# Reshaping a nanobody against a cupin domain

The surface this nanobody covers is made of a short strand and neighbouring loops, with greasy side chains lying among charged ones. It belongs to the target, an (S)-ureidoglycine aminohydrolase cupin domain-containing protein from leotiomyceta. All structures and binding outcomes here come from a model, and none has been measured.

Target sequence: MPCGQGNDTGSSEPNTVPYGSWESFPEQPFPMYAGTKSIIYRSADGKVVVGMLREKGKDTLVWPVDEFLFVTQGTIHIEVHGGESFTLGKGDLMVMKKGQTITFDCSEDFANVAVFMDLEDKVTLV

Starting nanobody: QVQLVETGGGLVQPGGSLRLSCTASGFLLDDYINTWYRQAPGKQRELVAVISGSRGKTNYTDSVRGRFTISRDNTKNMVYLQMNSLKPEDTAVYYCNVWLSDSWGQGTQVTVSS

The predicted pose of the binder on its target:
Amino acid sequence: MPCGQGNDTGSSEPNTVPYGSWESFPEQPFPMYAGTKSIIYRSADGKVVVGMLREKGKDTLVWPVDEFLFVTQGTIHIEVHGGESFTLGKGDLMVMKKGQTITFDCSEDFANVAVFMDLEDKVTLV
Amino acid sequence: QVQLVETGGGLVQPGGSLRLSCTASGFLLDDYINTWYRQAPGKQRELVAVISGSRGKTNYTDSVRGRFTISRDNTKNMVYLQMNSLKPEDTAVYYCNVWLSDSWGQGTQVTVSS
Repeated sequence: MPCGQGNDTGSSEPNTVPYGSWESFPEQPFPMYAGTKSIIYRSADGKVVVGMLREKGKDTLVWPVDEFLFVTQGTIHIEVHGGESFTLGKGDLMVMKKGQTITFDCSEDFANVAVFMDLEDKVTLV
Repeated sequence: QVQLVETGGGLVQPGGSLRLSCTASGFLLDDYINTWYRQAPGKQRELVAVISGSRGKTNYTDSVRGRFTISRDNTKNMVYLQMNSLKPEDTAVYYCNVWLSDSWGQGTQVTVSS
């Protein structure tokens, strides 16, 4: 398959795979945190979404789904309420758990690949 | 169970205004990113406006910027979408949600026609 095959809404097709450099997938505006998104994969049941996101800014949220996050560029500072605080850079990863309250602070150039998962409901990343 | 209910839709003429309301039960809206989406017949659901978590920063898709305003009243646990200078292309079912959630309500119909 060629590089940059993103937005594959049929990625549950048994004989196709999306693959490529994390930067090679088509980007669309993502108005949250002045960012962009690329959808790499959606499972057929909607419970798993894989994306690449560029985000900046700071906020505190309750996480509505589980999220695996892998930093590809820049930094993100994390404060897990009731837990630890730490900073992640390129090559670092974490899992945010559904229901956690997390304060995050992204560098201006922050980018990550994320897997959003919800075992009970579909994940909506539009 | 997370429940979100949209109200305030209707029929308006081009150039008119509407205010949509979103009520939530079972959780606090200011713990989450609150979103408005819309879906026109035969089109994909698209993000319209967001208001971020505890700090309340707002953003909009380009086609509505300057015409629509998202706001939140944390004491009433409500989110609003004020829609001004409405155009026929704004005709859609409007949904509120929280970011990443798949807890869609029935939505509220907005129809802009002369």

Residues are numbered sequentially along each chain, not by an antibody scheme. Each step makes replacements in the reference, the best nanobody so far, and is judged against it.

## Step 1

Problem: In the binder's CDR2 loop, Ser52 rests on target Tyr33 and hydrogen-bonds to target Asp59, while Arg55 only grazes target Lys58 and Asp59. What do p.Ser52Thr and p.Arg55Ala do together?

Solution: Predicted affinity rises, and this design becomes the reference. Thr52 keeps both of serine's contacts, while Ala55 settles against Asp59 and bonds to it through its backbone. The loop probably sits more snugly, though neither replacement can be credited alone.

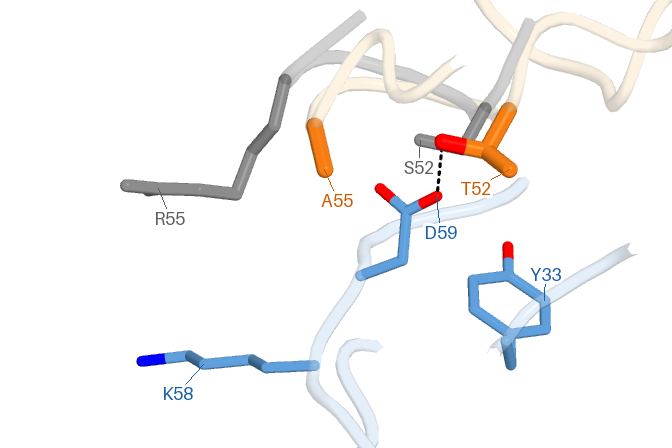
Replacements p.Ser52Thr and p.Arg55Ala near target Tyr33, Lys58 and Asp59, with old side chains gray, new ones orange and target residues blue. The close-ups each come from a single predicted structure, whose polar contacts are dashed; the discussion ignores those that don't recur across predictions.

## Step 2

Problem: Binder Thr52 contacts target Tyr33 and Asp59, and the backbone of Gly53 also bonds to Asp59. How do p.Thr52Lys and p.Gly53Asp fare?

Solution: Predicted affinity falls sharply, and the model cannot place the binder reliably. Lysine may be too long here, or Asp53 may repel the target's Asp59.

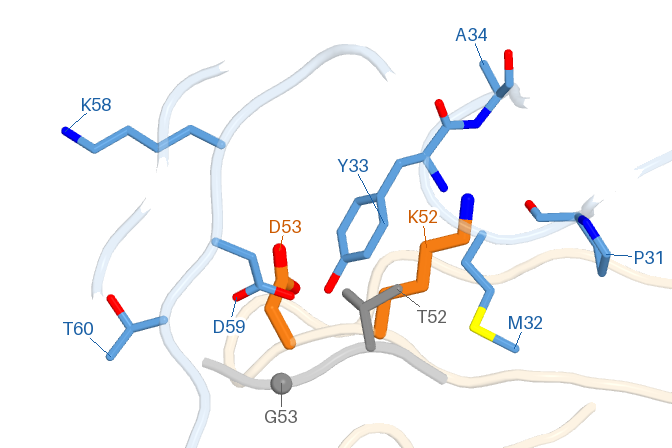
Replacements p.Thr52Lys and p.Gly53Asp, overlaid on the reference pose near target Tyr33, Asp59 and Thr60.

## Step 3

Problem: Binder Gly53 bonds to target Asp59. In CDR3, Asp102 touches target Lys122 and bonds to Thr124, but lies near the like-charged Asp121. What follows from p.Gly53Thr with p.Asp102Ser?

Solution: The pair lowers predicted affinity. Thr53 bonds to target Asp59 and Thr60 and touches Leu61, while Ser102 bonds to the Lys122 backbone. However, binder residues 52, 54 and 55 each lose a hydrogen bond to Asp59 or Thr60. A side chain at 53 may disturb CDR2, although Ser102 could also contribute.

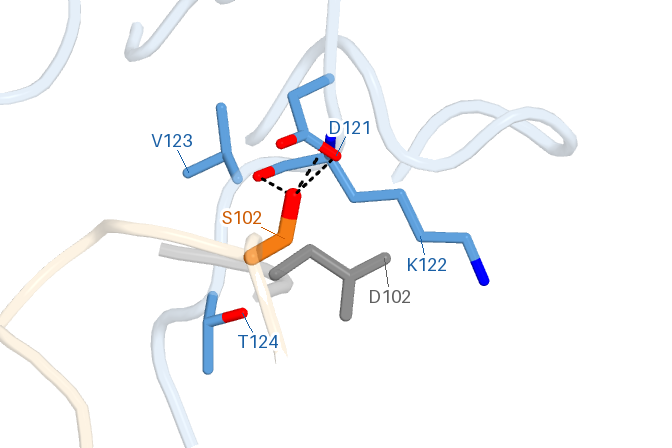
Replacement p.Asp102Ser beside target Asp121, Lys122 and Thr124.

## Step 4

Problem: Binder Ala55 lies against target Asp59 and bonds to it through its backbone. Does p.Ala55Glu make a difference?

Solution: Predicted affinity holds about level, so the reference stays. Glu55 keeps both contacts, and binder Ser54 gains bonds to target Asp59 and Thr60. A backbone bond needs no particular side chain, which may explain the tolerance.

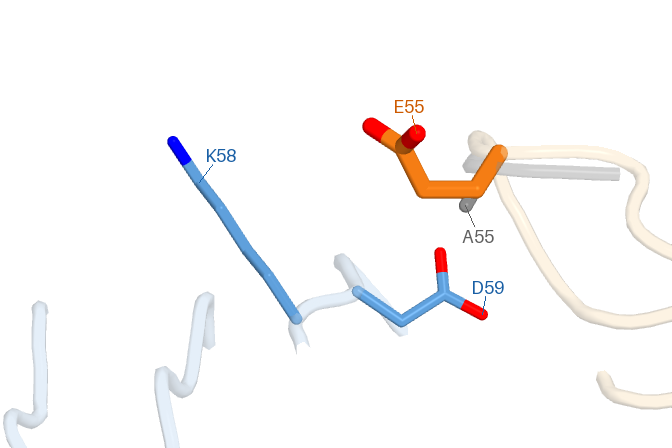
Replacement p.Ala55Glu beside target Lys58 and Asp59.

## Step 5

Problem: In the binder's CDR3, Trp99 touches target Phe30, Met32, Phe116 and Leu125. Leu100 touches target Pro64, Val65, Phe116 and Leu125, and shares a backbone bond with Thr124. What comes of p.Trp99Met with p.Leu100Ile?

Solution: Predicted affinity rises, and both are carried forward. Met99 nestles against Met32 and Leu125 and now supplies a backbone bond to Thr124, while Ile100 touches only Pro64. Binder Asp102 gains a salt bridge with target Lys122, and binder Asn59 stops packing against target Pro31. With less hydrophobic contact overall, the gain may come from a better-seated loop.

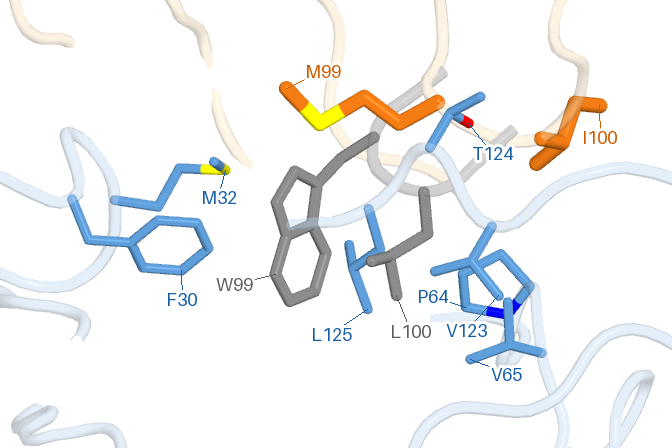
Replacements p.Trp99Met and p.Leu100Ile among target Phe30, Met32, Pro64, Thr124 and Leu125.

## Step 6

Problem: Binder Met99 touches target Met32 and Leu125 and bonds to Thr124. What happens with p.Met99Trp alone?

Solution: Predicted affinity falls. Trp99 touches all three residues but lacks the backbone bond, and binder Val50 loses contact with target Met32. With Ile100 alongside, flexible methionine appears to fit this greasy patch better than a rigid ring.

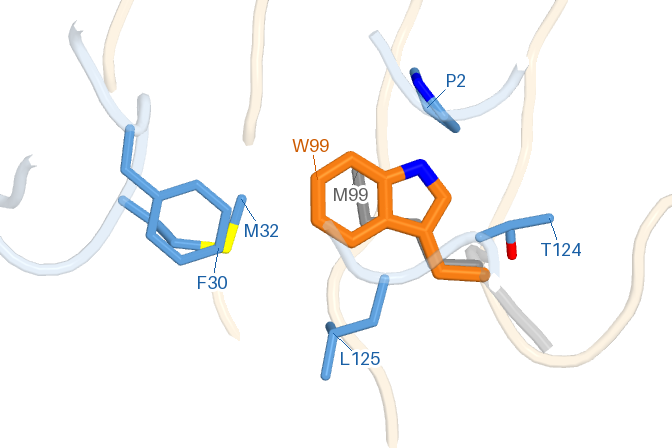
Replacement p.Met99Trp near target Phe30, Met32, Thr124 and Leu125.

## Step 7

Problem: Binder Thr52 contacts target Tyr33 and Asp59, while Met99 contacts target Met32, Thr124 and Leu125. What is the effect of p.Thr52Asn with p.Met99Trp?

Solution: A large fall in predicted affinity follows. Asn52 stays on Tyr33 but bonds to the Met32 backbone instead of Asp59, and Trp99 touches only Leu125. The loss exceeds that from Trp99 alone, suggesting that threonine's bond to Asp59 matters.

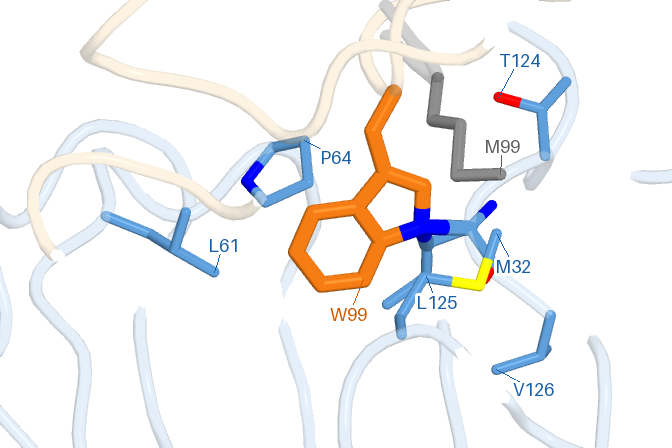
Replacement p.Met99Trp near target Met32, Thr124 and Leu125.

## Step 8

Problem: The backbone of binder Ser54 bonds to target Asp59 and to the Thr60 backbone. What does p.Ser54Asp do?

Solution: Predicted affinity is essentially unchanged, and Ser54 stays. Asp54 keeps both bonds and adds contact with Thr60. Any benefit from that contact may be offset by placing an acid near Asp59.

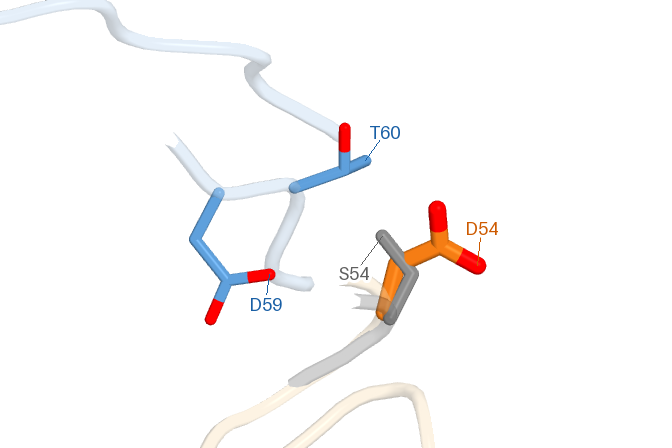
Replacement p.Ser54Asp beside target Asp59 and Thr60.

## Step 9

Problem: In the binder's CDR1, Tyr32 rests on target Val62. How does p.Tyr32Phe, which removes the hydroxyl, compare?

Solution: Predicted affinity falls. Phe32 still rests on Val62, so the contacts leave the loss unexplained.

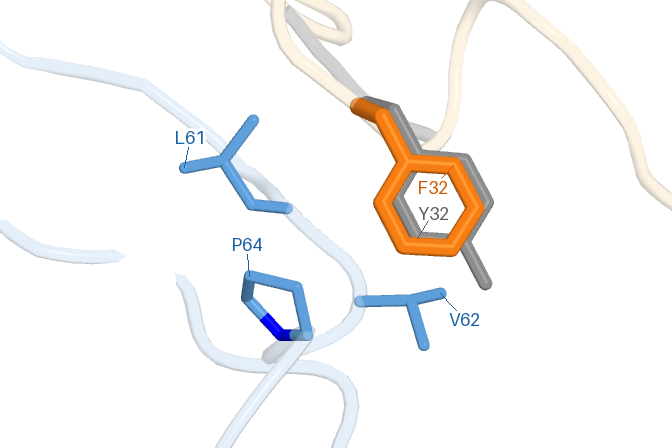
Replacement p.Tyr32Phe near target Leu61, Val62 and Pro64.

## Step 10

Problem: Binder Tyr32 lies on target Val62, and its neighbour Asp31 shares a backbone bond with that valine. What does p.Tyr32Pro bring?

Solution: Predicted affinity falls steeply, and no dependable pose emerges. Proline removes the aromatic ring and restricts the backbone, which could pull CDR1 out of line with the target strand.

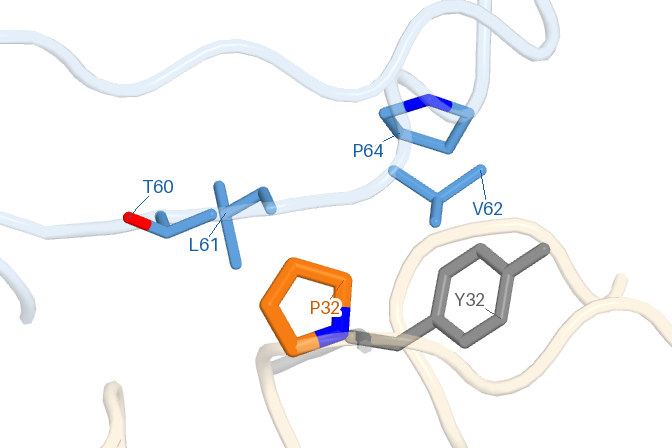
Replacement p.Tyr32Pro, overlaid on the reference pose near target Leu61, Val62 and Pro64.

## Step 11

Problem: Binder Gly53 and Ala55 both bond to target Asp59 through their backbones, and Ala55 also lies against it. What results from p.Gly53Asp with p.Ala55Phe?

Solution: The fall in predicted affinity is large, and the binder's placement is uncertain. Asp53 is a suspect because it also features in step 2, but it is never tested alone, and bulky Phe55 may interfere too.

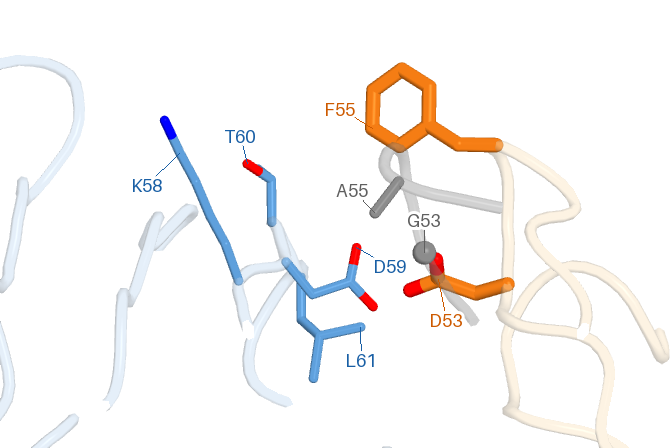
Replacements p.Gly53Asp and p.Ala55Phe near target Lys58, Asp59, Thr60 and Leu61.

## Step 12

Problem: Binder Tyr32 touches target Val62, and binder Asn59 bonds to the backbone of target Pro31. How do p.Tyr32Trp and p.Asn59Asp fare?

Solution: Predicted affinity falls a long way, leaving no trustworthy pose. Unlike asparagine, aspartate's side chain cannot donate a hydrogen bond to a backbone carbonyl, which may break the link to Pro31. The larger ring at 32 could add to the loss.

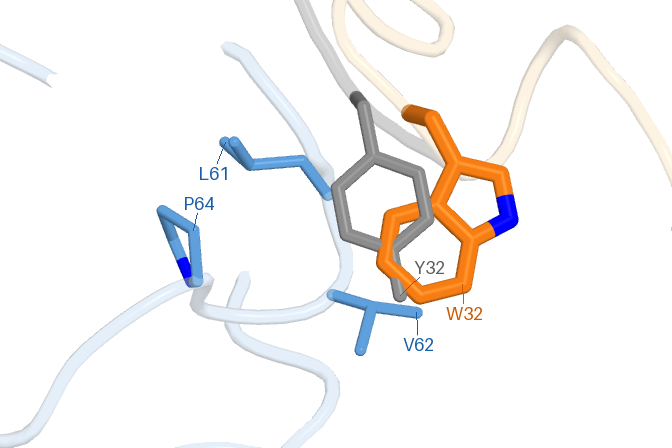
Replacement p.Tyr32Trp near target Leu61, Val62 and Pro64.

## Step 13

Problem: In CDR3, binder Ser101 hydrogen-bonds to target Asp121. What does p.Ser101Tyr change?

Solution: The replacement lowers predicted affinity. Tyr101 leans on Asp121 without bonding to it, and binder Met99 loses its bond to target Thr124. The ring probably nudges the loop out of position.

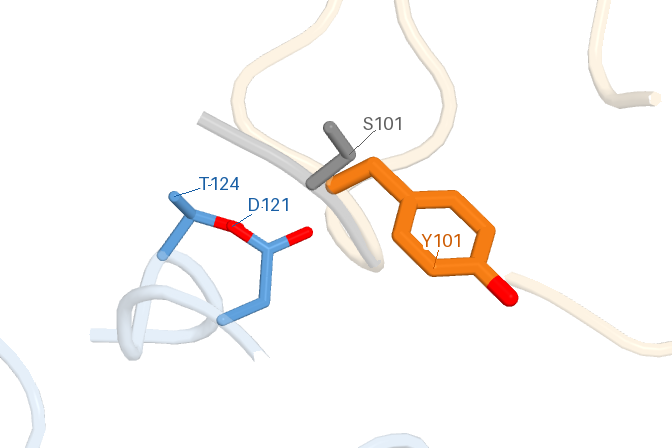
Replacement p.Ser101Tyr beside target Asp121 and Thr124.

## Step 14

Problem: Binder Ala55 contacts target Asp59, while Met99 contacts target Met32, Thr124 and Leu125. What happens when p.Ala55Arg and p.Met99Trp restore two starting residues?

Solution: Predicted affinity falls heavily, and the model settles on no reliable pose. Trp99 alone costs less, so Arg55 likely adds to the loss. Since glutamate is tolerated there, arginine's greater bulk or its charge near target Lys58 may be responsible.

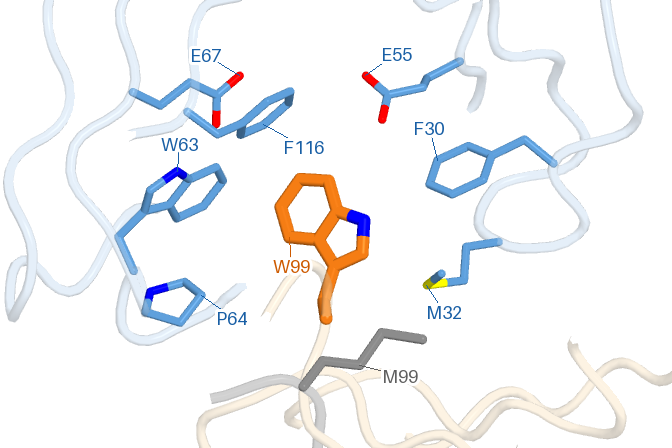
Replacement p.Met99Trp with target Phe30, Met32, Pro64 and Phe116.

## Step 15

Problem: Binder Ser54 makes backbone bonds with target Asp59 and Thr60. What is the effect of p.Ser54Lys?

Solution: Predicted affinity rises, making this design the reference. Lys54 keeps both bonds and packs against Thr60. Asp54 makes the same contacts without a gain, so positive charge near Asp59 may be the difference, although no salt bridge appears.

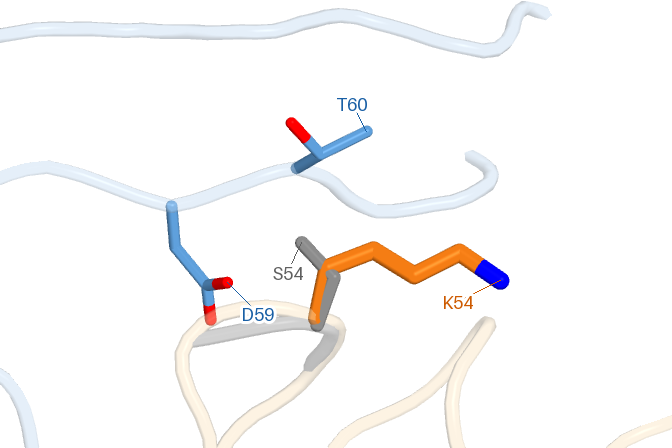
Replacement p.Ser54Lys beside target Asp59 and Thr60.

## Step 16

Problem: Binder Tyr32 rests on target Val62, and binder Asp102 on target Lys122. What do p.Tyr32Trp and p.Asp102Gln do together?

Solution: Predicted affinity falls. Both keep their partners, with Trp32 also reaching target Pro64 and Gln102 reaching Asp121, but binder Met99 loses its bond to target Thr124. That loss, or removing the negative charge beside Lys122, may outweigh the added contact; the two replacements cannot be separated.

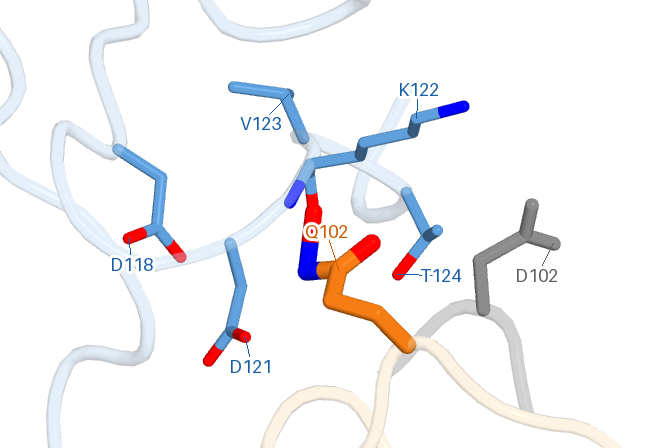
Replacement p.Asp102Gln near target Asp121, Lys122 and Thr124.

## The resulting design

The best design is the reference from step 15, carrying p.Ser52Thr, p.Ser54Lys, p.Arg55Ala, p.Trp99Met and p.Leu100Ile. Its predicted affinity is far above that of the start, and its interface is modelled with confidence.

Final nanobody: QVQLVETGGGLVQPGGSLRLSCTASGFLLDDYINTWYRQAPGKQRELVAVITGKAGKTNYTDSVRGRFTISRDNTKNMVYLQMNSLKPEDTAVYYCNVMISDSWGQGTQVTVSS

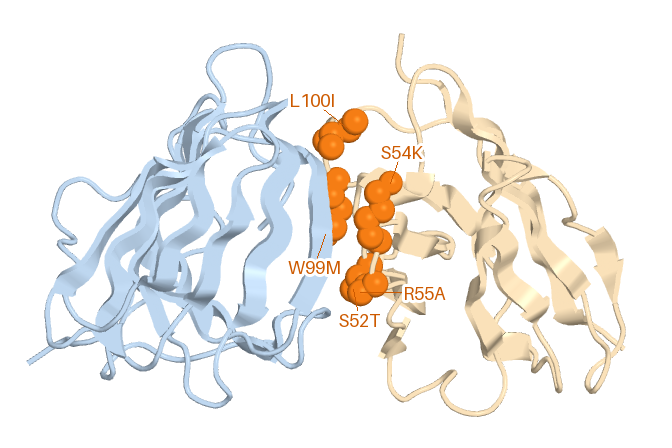
The whole final complex, with the target pale blue, the binder pale orange and side chains that differ from the start as orange spheres.

## What this target wants from a binder

At target Asp59 and Thr60, the predictions favor a close-fitting CDR2 that bonds mainly through its backbone. They favor threonine's small hydroxyl-bearing side chain at 52, glycine at 53, lysine at 54 and alanine at 55, where glutamate does about as well. Designs with lysine or asparagine at 52, a side chain at 53, or phenylalanine or arginine at 55 lose predicted affinity, though each carries a second replacement.

At target Met32 and Leu125, the predictions favor flexible, hydrophobic methionine over tryptophan at 99, with its backbone bonded to target Thr124. Ile100 accompanies it but has no demonstrated benefit of its own. Small, polar serine is preferred to tyrosine at 101, and neither design that removes Asp102 from beside target Lys122 does better.

At target Val62, the predictions favor binder Tyr32 over phenylalanine and especially proline, next to the backbone bond from Asp31. Binder Ile33, Leu47 and Val50 supply untested hydrophobic contact with target Pro31, Met32 and Leu61, and binder Asn59 bonds to the Pro31 backbone. Throughout, the predictions argue against gaining extra contact at the cost of existing backbone hydrogen bonds.